User: The target is a DUF5615 domain-containing protein from Acidobacteriota: MNIRFQADNDLKFGIVKAVRRREPAIAFASAQEAGLEGISDPDLLDRAASENRILVSHDRRTMLEHFRAHLAAGKSSPGVLIVSQGAPIGLVAEAIVYIWSLADPQELRNQAYYLPSLSRHVFAR

The starting binder is a nanobody: DVQLQESGGGLVQAGGSLRLSCAASGSISDFLIVGWWRQAPGKEREFVARIFKGRTTRLADSVKGRFTISIDSAENTLALQMNRLKPEDTAVYYCFAFFGRGYWGQGTQVTVSS

Structure prediction before any mutation:
């Protein structure tokens, strides 16, 4: 099964467009297409997990805290990608395409990574 | 900037072996994704093999069982051991590294004669 993605409400749509242009085979749902208006972070995490989609977000602060709570509640996730607001769209899109084609899904499961660096986030106690 | 330089290409008869090396200007074990792509004349660049997070490997179906990818930490190189070479393996082989962005080497020619 190929890796699939879900953009949250605050992710620049230019990123979704750039990914789709580079590789049309990638399943990357925009927030508008998925009807995510007004959704809370906990509900979004649940929905992305139920649809087996990696959640892509600019919101490193509150999204990571909600992700921590999601995991602490015994729930799983395909993963979360946190994109820097200032990151060039082309580099972010390139990273996502490389993740889609080359990443091991087990390495991403229940993990949060930053883009474009793809460094792993380590939760504090 | 990361600089990548391939070596080890050449002419070999079918059934033979070659070992490609890729030297990097930074510590290659720190790269998130390192790998090999190849491009035959008139074709698009295609995936051959990669190492993800210095741990898990993937090889293209066409080379599984024949090629092995590894990192040599002592030499700071990425290696591709190519065994039982076939004429269809003839291509320019490119080293690739992802570290914040993608970096490509200049390529090394591999030619497999029948």
């Amino acid at each position: 099964m190929n890796i699939r993605f879900q953009a949250d409400n605050d992710l620049k749509f230019g990123i979704v467009k750039a990914v789709r242009r580079r590789e049309p085979a990638i399943a990357f749902a925009s927030a508008q297409e998925a009807g995510l208006e007004g959704i809370s972070d906990p509900d979004l995490l649940d929905r992305a997990a139920s649809e087996n989609r990696i959640l892509v977000s600019h919101d490193r602060r509150t999204m990571l805290e909600h992700f921590r709570a999601h995991l602490a509640a015994g729930k799983s996730s395909p993963g979360v990608l946190i994109v820097s607001q200032g990151a060039p769209i082309g580099l972010v899109a390139e990273a996502i395409v490389y993740i889609w084609s080359l990443a091991d899904p087990q390495e991403l499961r229940n993990q949060a990574y930053y883009l474009p660096s793809l460094s792993r986030h380590v939760f504090a106690r | 900037d990361v600089q990548l330089q391939e070596s080890g290409g050449g002419l070999v008869q079918a059934g033979g072996s070659l070992r490609l090396s890729c030297a990097a200007s930074g510590s290659i074990s720190d790269f998130l994704i390192v790998g090999w792509w190849r491009q035959a004349p008139g074709k698009e660049r295609e995936f051959v093999a990669r190492i993800f997070k210095g741990r898990t490997t993937r090889l293209a179906d066409s080379v599984k069982g024949r090629f092995t990818i590894s990192i040599d930490s002592a030499e700071n190189t990425l290696a591709l051991q190519m065994n039982r070479l076939k004429p269809e393996d003839t291509a320019v082989y490119y080293c690739f590294a992802f570290f914040g962005r993608g970096y490509w080497g200049q390529g090394t020619q591999v030619t497999v004669s029948s």

Where do the two meet?

Expert: The site spans the target's helical residues from L91 to L108, including a loop at A103 and D104, plus strand residues Q111 and Y113 and a loop from P116 to R120. The nanobody starts with all three CDRs and part of its framework against the target. Numbering is sequential along each chain, not by an antibody scheme. All structures and binding effects here are computed predictions, not experimental findings.

User: If the binder's CDR1 is changed from L to F at position 32, would it lose grip on the target?

Expert: No, its predicted grip tightens. L32 rests only on the target's L118, whereas F32 also reaches I99 and Y113, probably covering more of this nonpolar patch. The binder's R58 also adds a hydrogen bond to the target's L102 backbone. This design becomes the incumbent, the best so far and the base for further mutations.

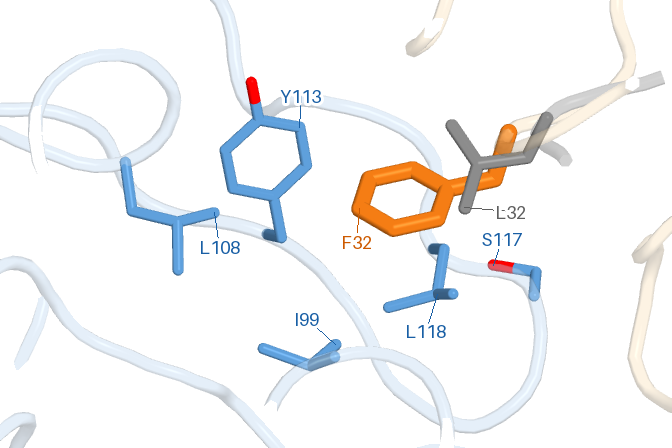
L to F at position 32, with the old side chain gray, the new one orange, and target residues including I99, Y113 and L118 blue. Throughout, dashed lines are the polar contacts of just the one model drawn; a bond that most other predictions lack is treated as absent in the text.

User: Would R to N at position 50, in CDR2, disrupt binding?

Expert: Yes, predicted binding is severely disrupted. R50 hydrogen-bonds to the target's L102 backbone and forms salt bridges with its D104 and E107. With asparagine, no reliable bound arrangement emerges, plausibly because a short, neutral side chain cannot serve this acidic patch. The incumbent keeps R50.

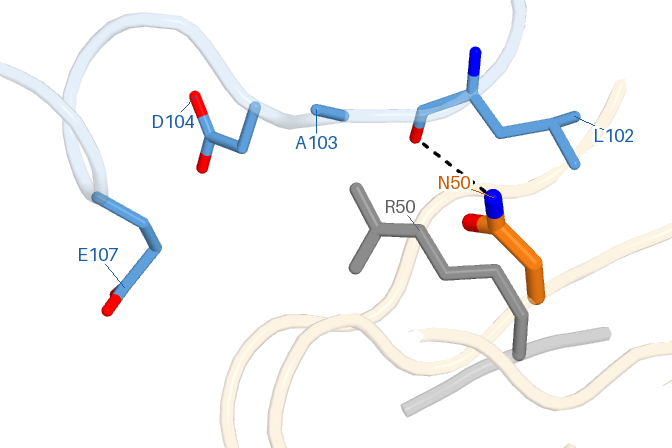
R to N at position 50, beside the target's L102, D104 and E107.

User: Does the design with K to D at position 53, also in CDR2, outperform the incumbent?

Expert: Yes, it is predicted to outperform it. K53 has no lasting contact in the incumbent. D53 forms a salt bridge with the target's R120, and both hydrogen-bonds to and lies against its Y113. A negative charge likely suits that arginine better than a positive one. Elsewhere, the binder's F32 trades I99 and Y113 for S119, its I33 gains L118, and its R101 leaves L91. D53 is carried forward.

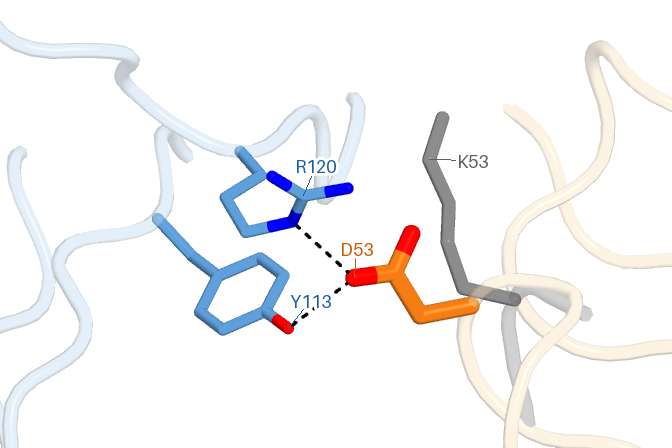
K to D at position 53, with the target's Y113 and R120.

User: How would R to Y at position 50, together with R to I at position 58 in CDR2, change the interaction?

Expert: It is predicted to weaken it greatly. Besides R50's bonds, the incumbent has R58 hydrogen-bonding to the target's backbone at S101 and L102, resting on L102 and pairing with D104. The double mutant has no dependable placement on the target. Removing both positive charges from the acidic patch is a likely cause, though their shares cannot be separated. Both arginines stay.

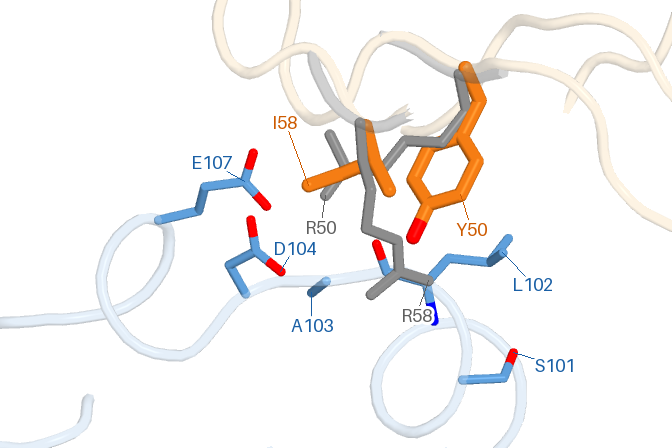
R to Y at position 50 and R to I at position 58, laid onto the earlier design's pose near the target's S101, L102, D104 and E107.

User: Tell me whether R to N at position 50 gains or loses affinity now that D53 is present.

Expert: It again loses a great deal of predicted affinity. R50's links to the target's L102, D104 and E107 give way to no convincing complex, so D53 apparently cannot compensate. The incumbent stands.

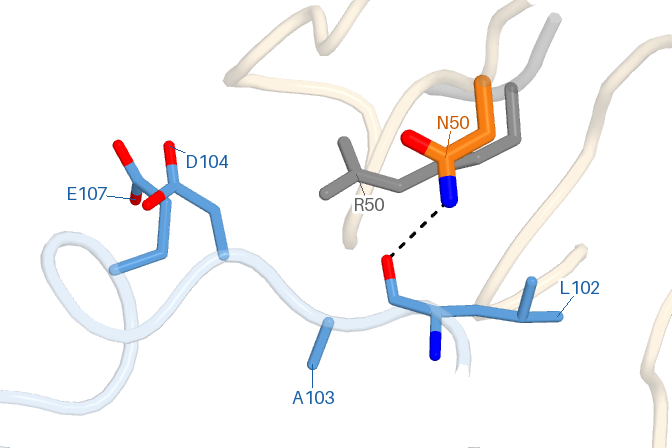
R to N at position 50, near the target's L102, A103, D104 and E107.

User: With D to L at position 53, would the binder lose grip?

Expert: Yes, its modelled grip loosens. Leucine still lies against the target's Y113 but can make neither the hydrogen bond to it nor the salt bridge with R120. The binder's F52 also loses touch with Y113. Nonpolar contact alone seems a poor substitute here, and D53 stays.

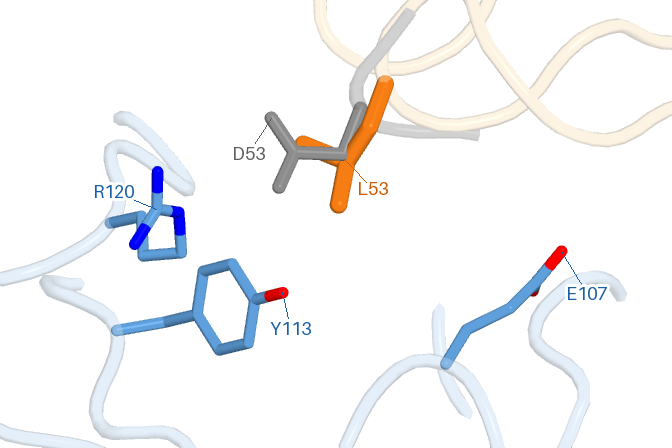
D to L at position 53, with the target's Y113 and R120.

User: Would F to W at position 32 disrupt binding?

Expert: No, predicted binding looks about the same. F32 sits against the target's L118 and S119, while the bulkier tryptophan settles on no partner. The contacts don't explain why that costs so little. With no clear gain, the incumbent keeps F32.

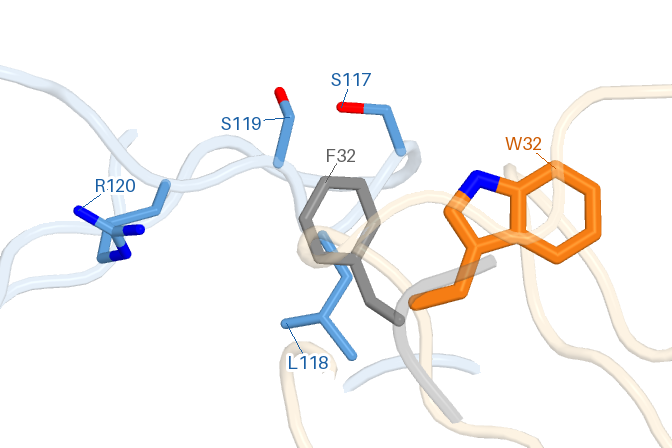
F to W at position 32, beside the target's loop from S117 to R120.

User: Does the design with R to Y at position 55, in CDR2, outperform the incumbent?

Expert: No, it is predicted to underperform. R55 lies near the target's R120, a pairing of like charges that tyrosine removes. But Y55 finds no stable contact, and the neighboring T56 loses its hydrogen bond to the target's E107. That loss may outweigh any relief from repulsion. R55 is retained.

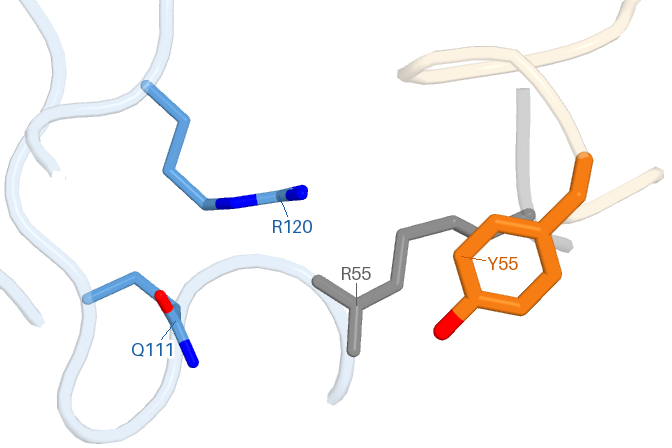
R to Y at position 55, with the target's Q111 and R120.

User: How would F to L at position 98, in CDR3, change the interaction?

Expert: It is expected to strengthen it. The binder's F98 touches the target's A95, Y98 and L118, and leucine keeps the latter two. Meanwhile, the binder's F32 leaves S119 and regains I99 and Y113, its R55 hydrogen-bonds to the E107 backbone, and its I33 leaves L118. A smaller nonpolar side chain may let the surrounding loops seat better. This design is the new incumbent.

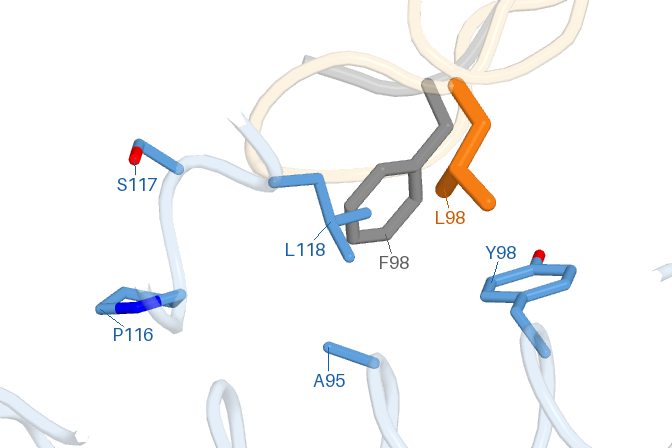
F to L at position 98, with the target's A95, Y98 and L118.

User: Tell me whether F to Y at position 32 gains or loses affinity.

Expert: It loses predicted affinity. F32 now nestles among the target's I99, L108, Y113 and L118, while tyrosine touches only L118 and S119. Its hydroxyl may be unwelcome in that largely nonpolar pocket. The binder's I33 and F47 pick up contacts, but its L98 loses L118 and its R55 loses the bond to E107. F32 stays.

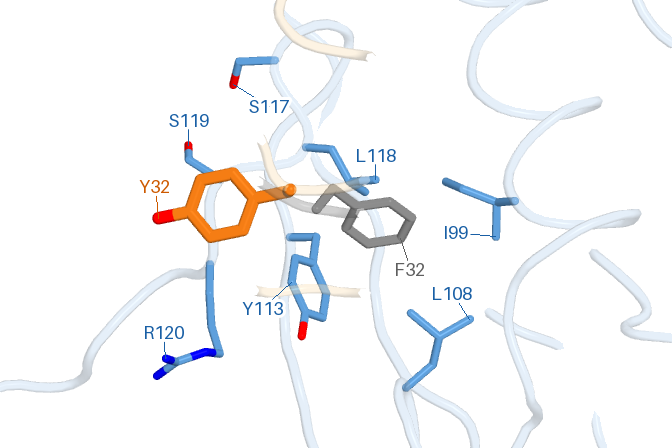
F to Y at position 32, among the target's I99, L108, Y113, L118 and S119.

User: If R to W at position 58 were made, would the binder lose grip?

Expert: Yes, its computed grip loosens. R58 bonds to the target's backbone at S101 and A103, rests on L102 and pairs with D104. Tryptophan merely grazes D104. The binder's R50 also loses its salt bridge to D104, and R55 its bond to E107. A bulky, uncharged ring seems ill suited to this acidic loop, so the incumbent stands.

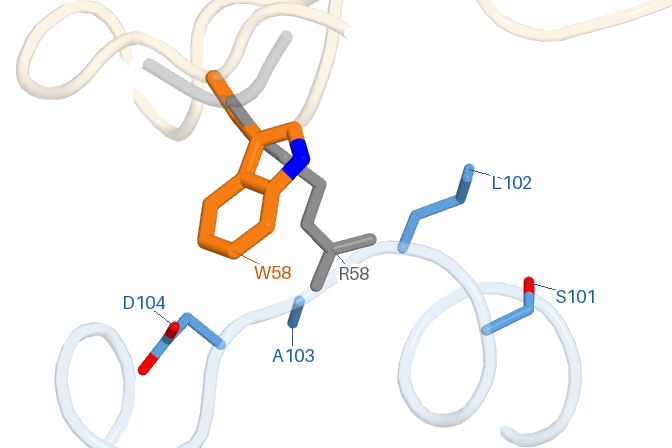
R to W at position 58, beside the target's S101 to D104.

User: Would F to I at position 32, combined with R to E at position 55, disrupt binding?

Expert: Yes, predicted binding suffers. Isoleucine keeps the target's Y113 and L118 but misses I99 and L108. Glutamate might seem a match for the target's R120, yet it finds no regular partner, and R55's bond to the E107 backbone is gone. The binder's D53 also stops resting on Y113. Either mutation could be responsible, and neither is kept.

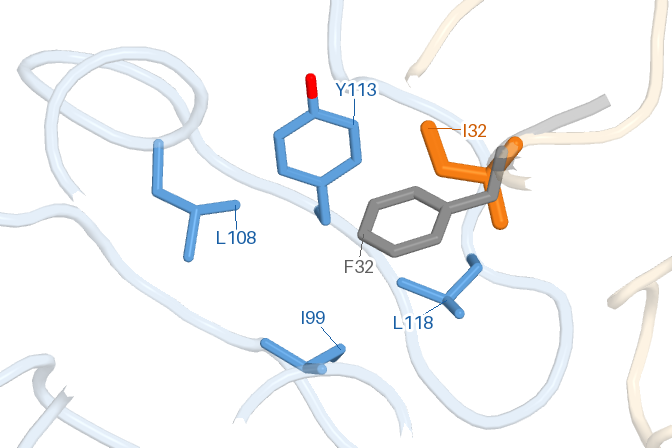
F to I at position 32, with the target's I99, L108, Y113 and L118.

User: Does the design with F to P at position 99, in CDR3, outperform the incumbent?

Expert: Yes, the prediction puts it ahead. The binder's F99 only brushes the target's S117, proline brushes S117 and L118, and R55 loses its bond to E107. These contacts don't account for the gain. Proline restricts the backbone and might steady CDR3, but that is conjecture. P99 joins the incumbent.

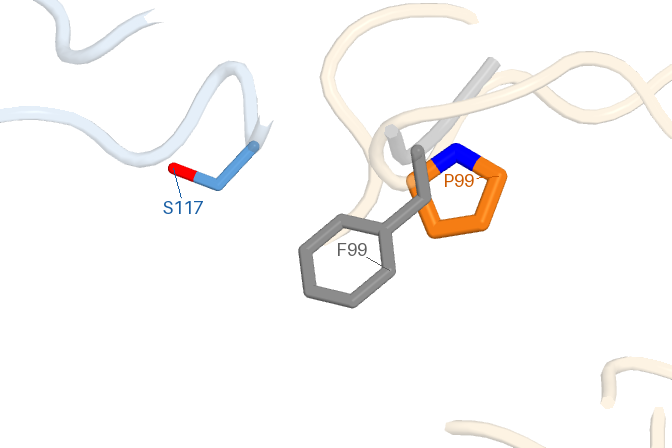
F to P at position 99, near the target's S117.

User: How would T to Q at position 56, in CDR2, change the interaction?

Expert: It is predicted to weaken it. T56 both touches and hydrogen-bonds to the target's E107. Glutamine keeps the touch without the bond, and the binder's R58 loses its bond to the A103 backbone. Threonine's short side chain probably holds its hydroxyl at a suitable distance, which the longer amide fails to match. T56 stays.

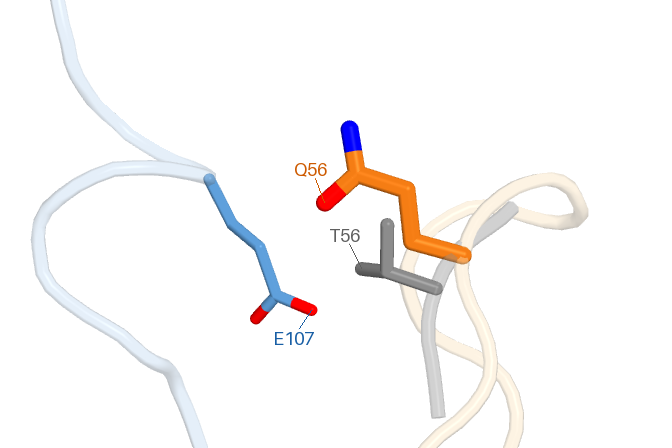
T to Q at position 56, with the target's E107.

User: Tell me whether F to L at position 32, together with G to N at position 100 in CDR3, gains or loses affinity.

Expert: It gains predicted affinity. The restored leucine gives up the target's L108 but holds I99, Y113 and L118, a wider reach than it has in the starting design. G100 skims the target's P116, S117 and L118, while N100 skims L91, P116 and L118. New hydrogen bonds join the binder's G102 backbone to the target's E94, and its R58 to the L102 backbone. These may help, but neither mutation can be credited alone. Both are carried forward.

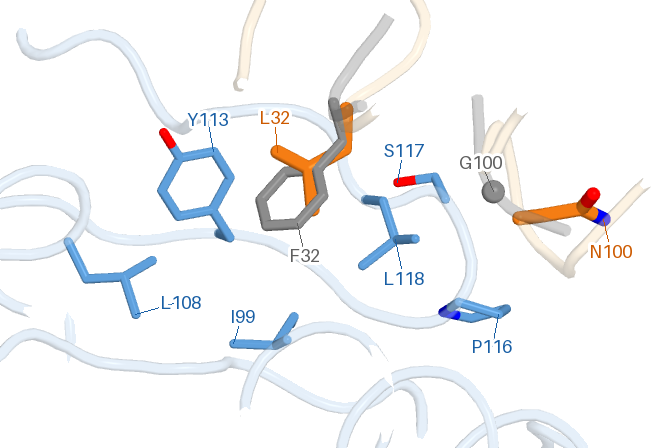
F to L at position 32 and G to N at position 100, with the target's I99, Y113, P116 and L118.

User: With D to Y at position 53, would the binder lose grip?

Expert: Yes, its predicted grip slackens. Tyrosine leans on the target's R120, but aspartate's salt bridge and its contacts with Y113 disappear. As with leucine, an uncharged replacement falls short, which suggests the negative charge matters. D53 remains.

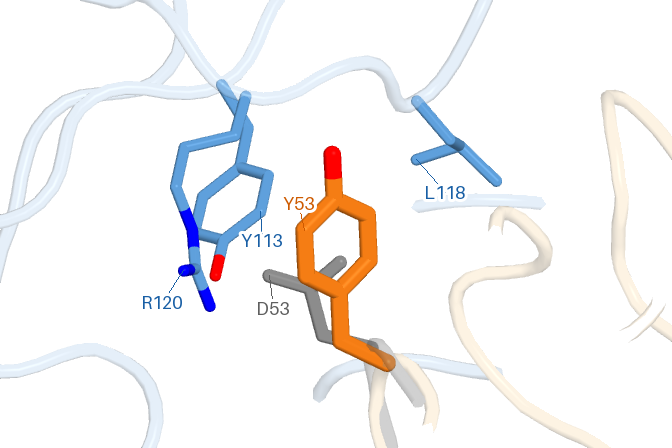
D to Y at position 53, with the target's Y113, L118 and R120.

User: Would F to Y at position 52, in CDR2, disrupt binding?

Expert: Yes, modelled binding is weaker. F52 fits against the target's A103, E107, L108 and Y113. Tyrosine adds a hydrogen bond to Y113 but loses L108, while the binder's L32 comes off I99 and its D53 no longer rests on Y113. Accommodating the hydroxyl seems to cost more packing than the bond repays. F52 is kept.

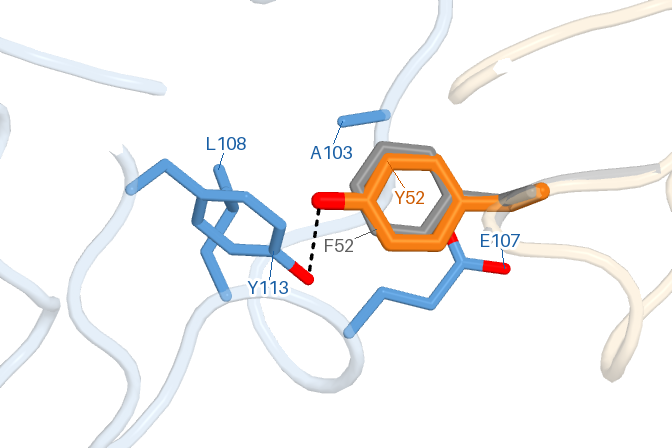
F to Y at position 52, among the target's A103, E107, L108 and Y113.

User: Does the design with R to K at position 58 outperform the incumbent?

Expert: No, they are predicted to perform alike. Lysine keeps the salt bridge with the target's D104 but gives up arginine's contact with L102 and its backbone bonds from S101 to A103. The binder's R50 also loses its bridge to D104. Given the tryptophan result, positive charge may matter more here than those backbone bonds. The incumbent keeps R58.

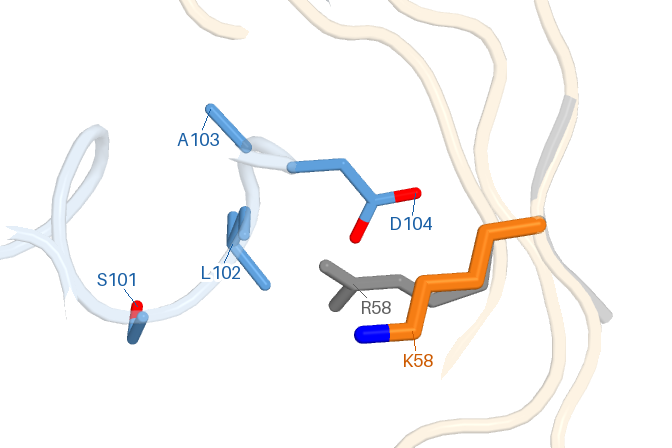
R to K at position 58, beside the target's S101, L102, A103 and D104.

User: Which design comes out best overall?

Expert: The incumbent, which has a confidently modelled interface and is predicted to bind far better than the start. It carries K to D at position 53, F to L at position 98, F to P at position 99 and G to N at position 100, with position 32 back at leucine.

Its sequence is: DVQLQESGGGLVQAGGSLRLSCAASGSISDFLIVGWWRQAPGKEREFVARIFDGRTTRLADSVKGRFTISIDSAENTLALQMNRLKPEDTAVYYCFALPNRGYWGQGTQVTVSS

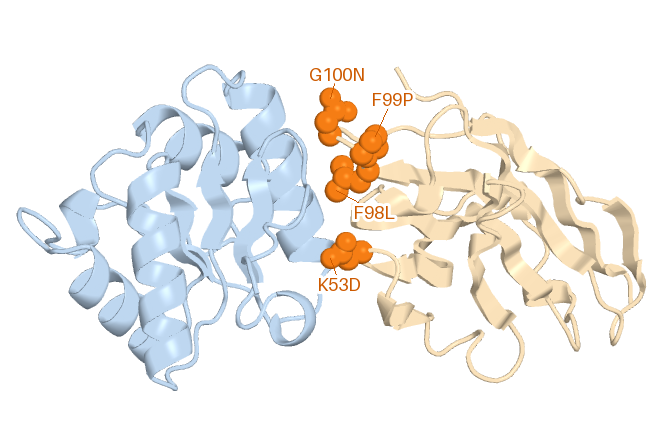
The whole final complex, with the target pale blue, the binder pale orange and side chains that differ from the start as orange spheres.

User: What does this target want from a binder?

Expert: The predictions favor positive charge facing the target's D104 and E107: arginine at binder position 50, and arginine or lysine at 58. They also favor aspartate at 53, for the target's R120 and Y113, and threonine at 56, for its E107.

The favored nonpolar contacts come from phenylalanine at binder position 52 and leucine or phenylalanine at 32, around the target's I99, L108, Y113 and L118, and from leucine at 98, against its Y98 and L118. The binder's I33 and W37 rest on the target's L102, and its F96 on Y98, though none of these is varied. Proline is preferred at 99, while asparagine at 100 is supported only alongside leucine at 32.

The predictions argue most strongly against replacing R50. They also disfavor uncharged residues at 53, tryptophan at 58, glutamine at 56, and tyrosine at 32, 52 or 55.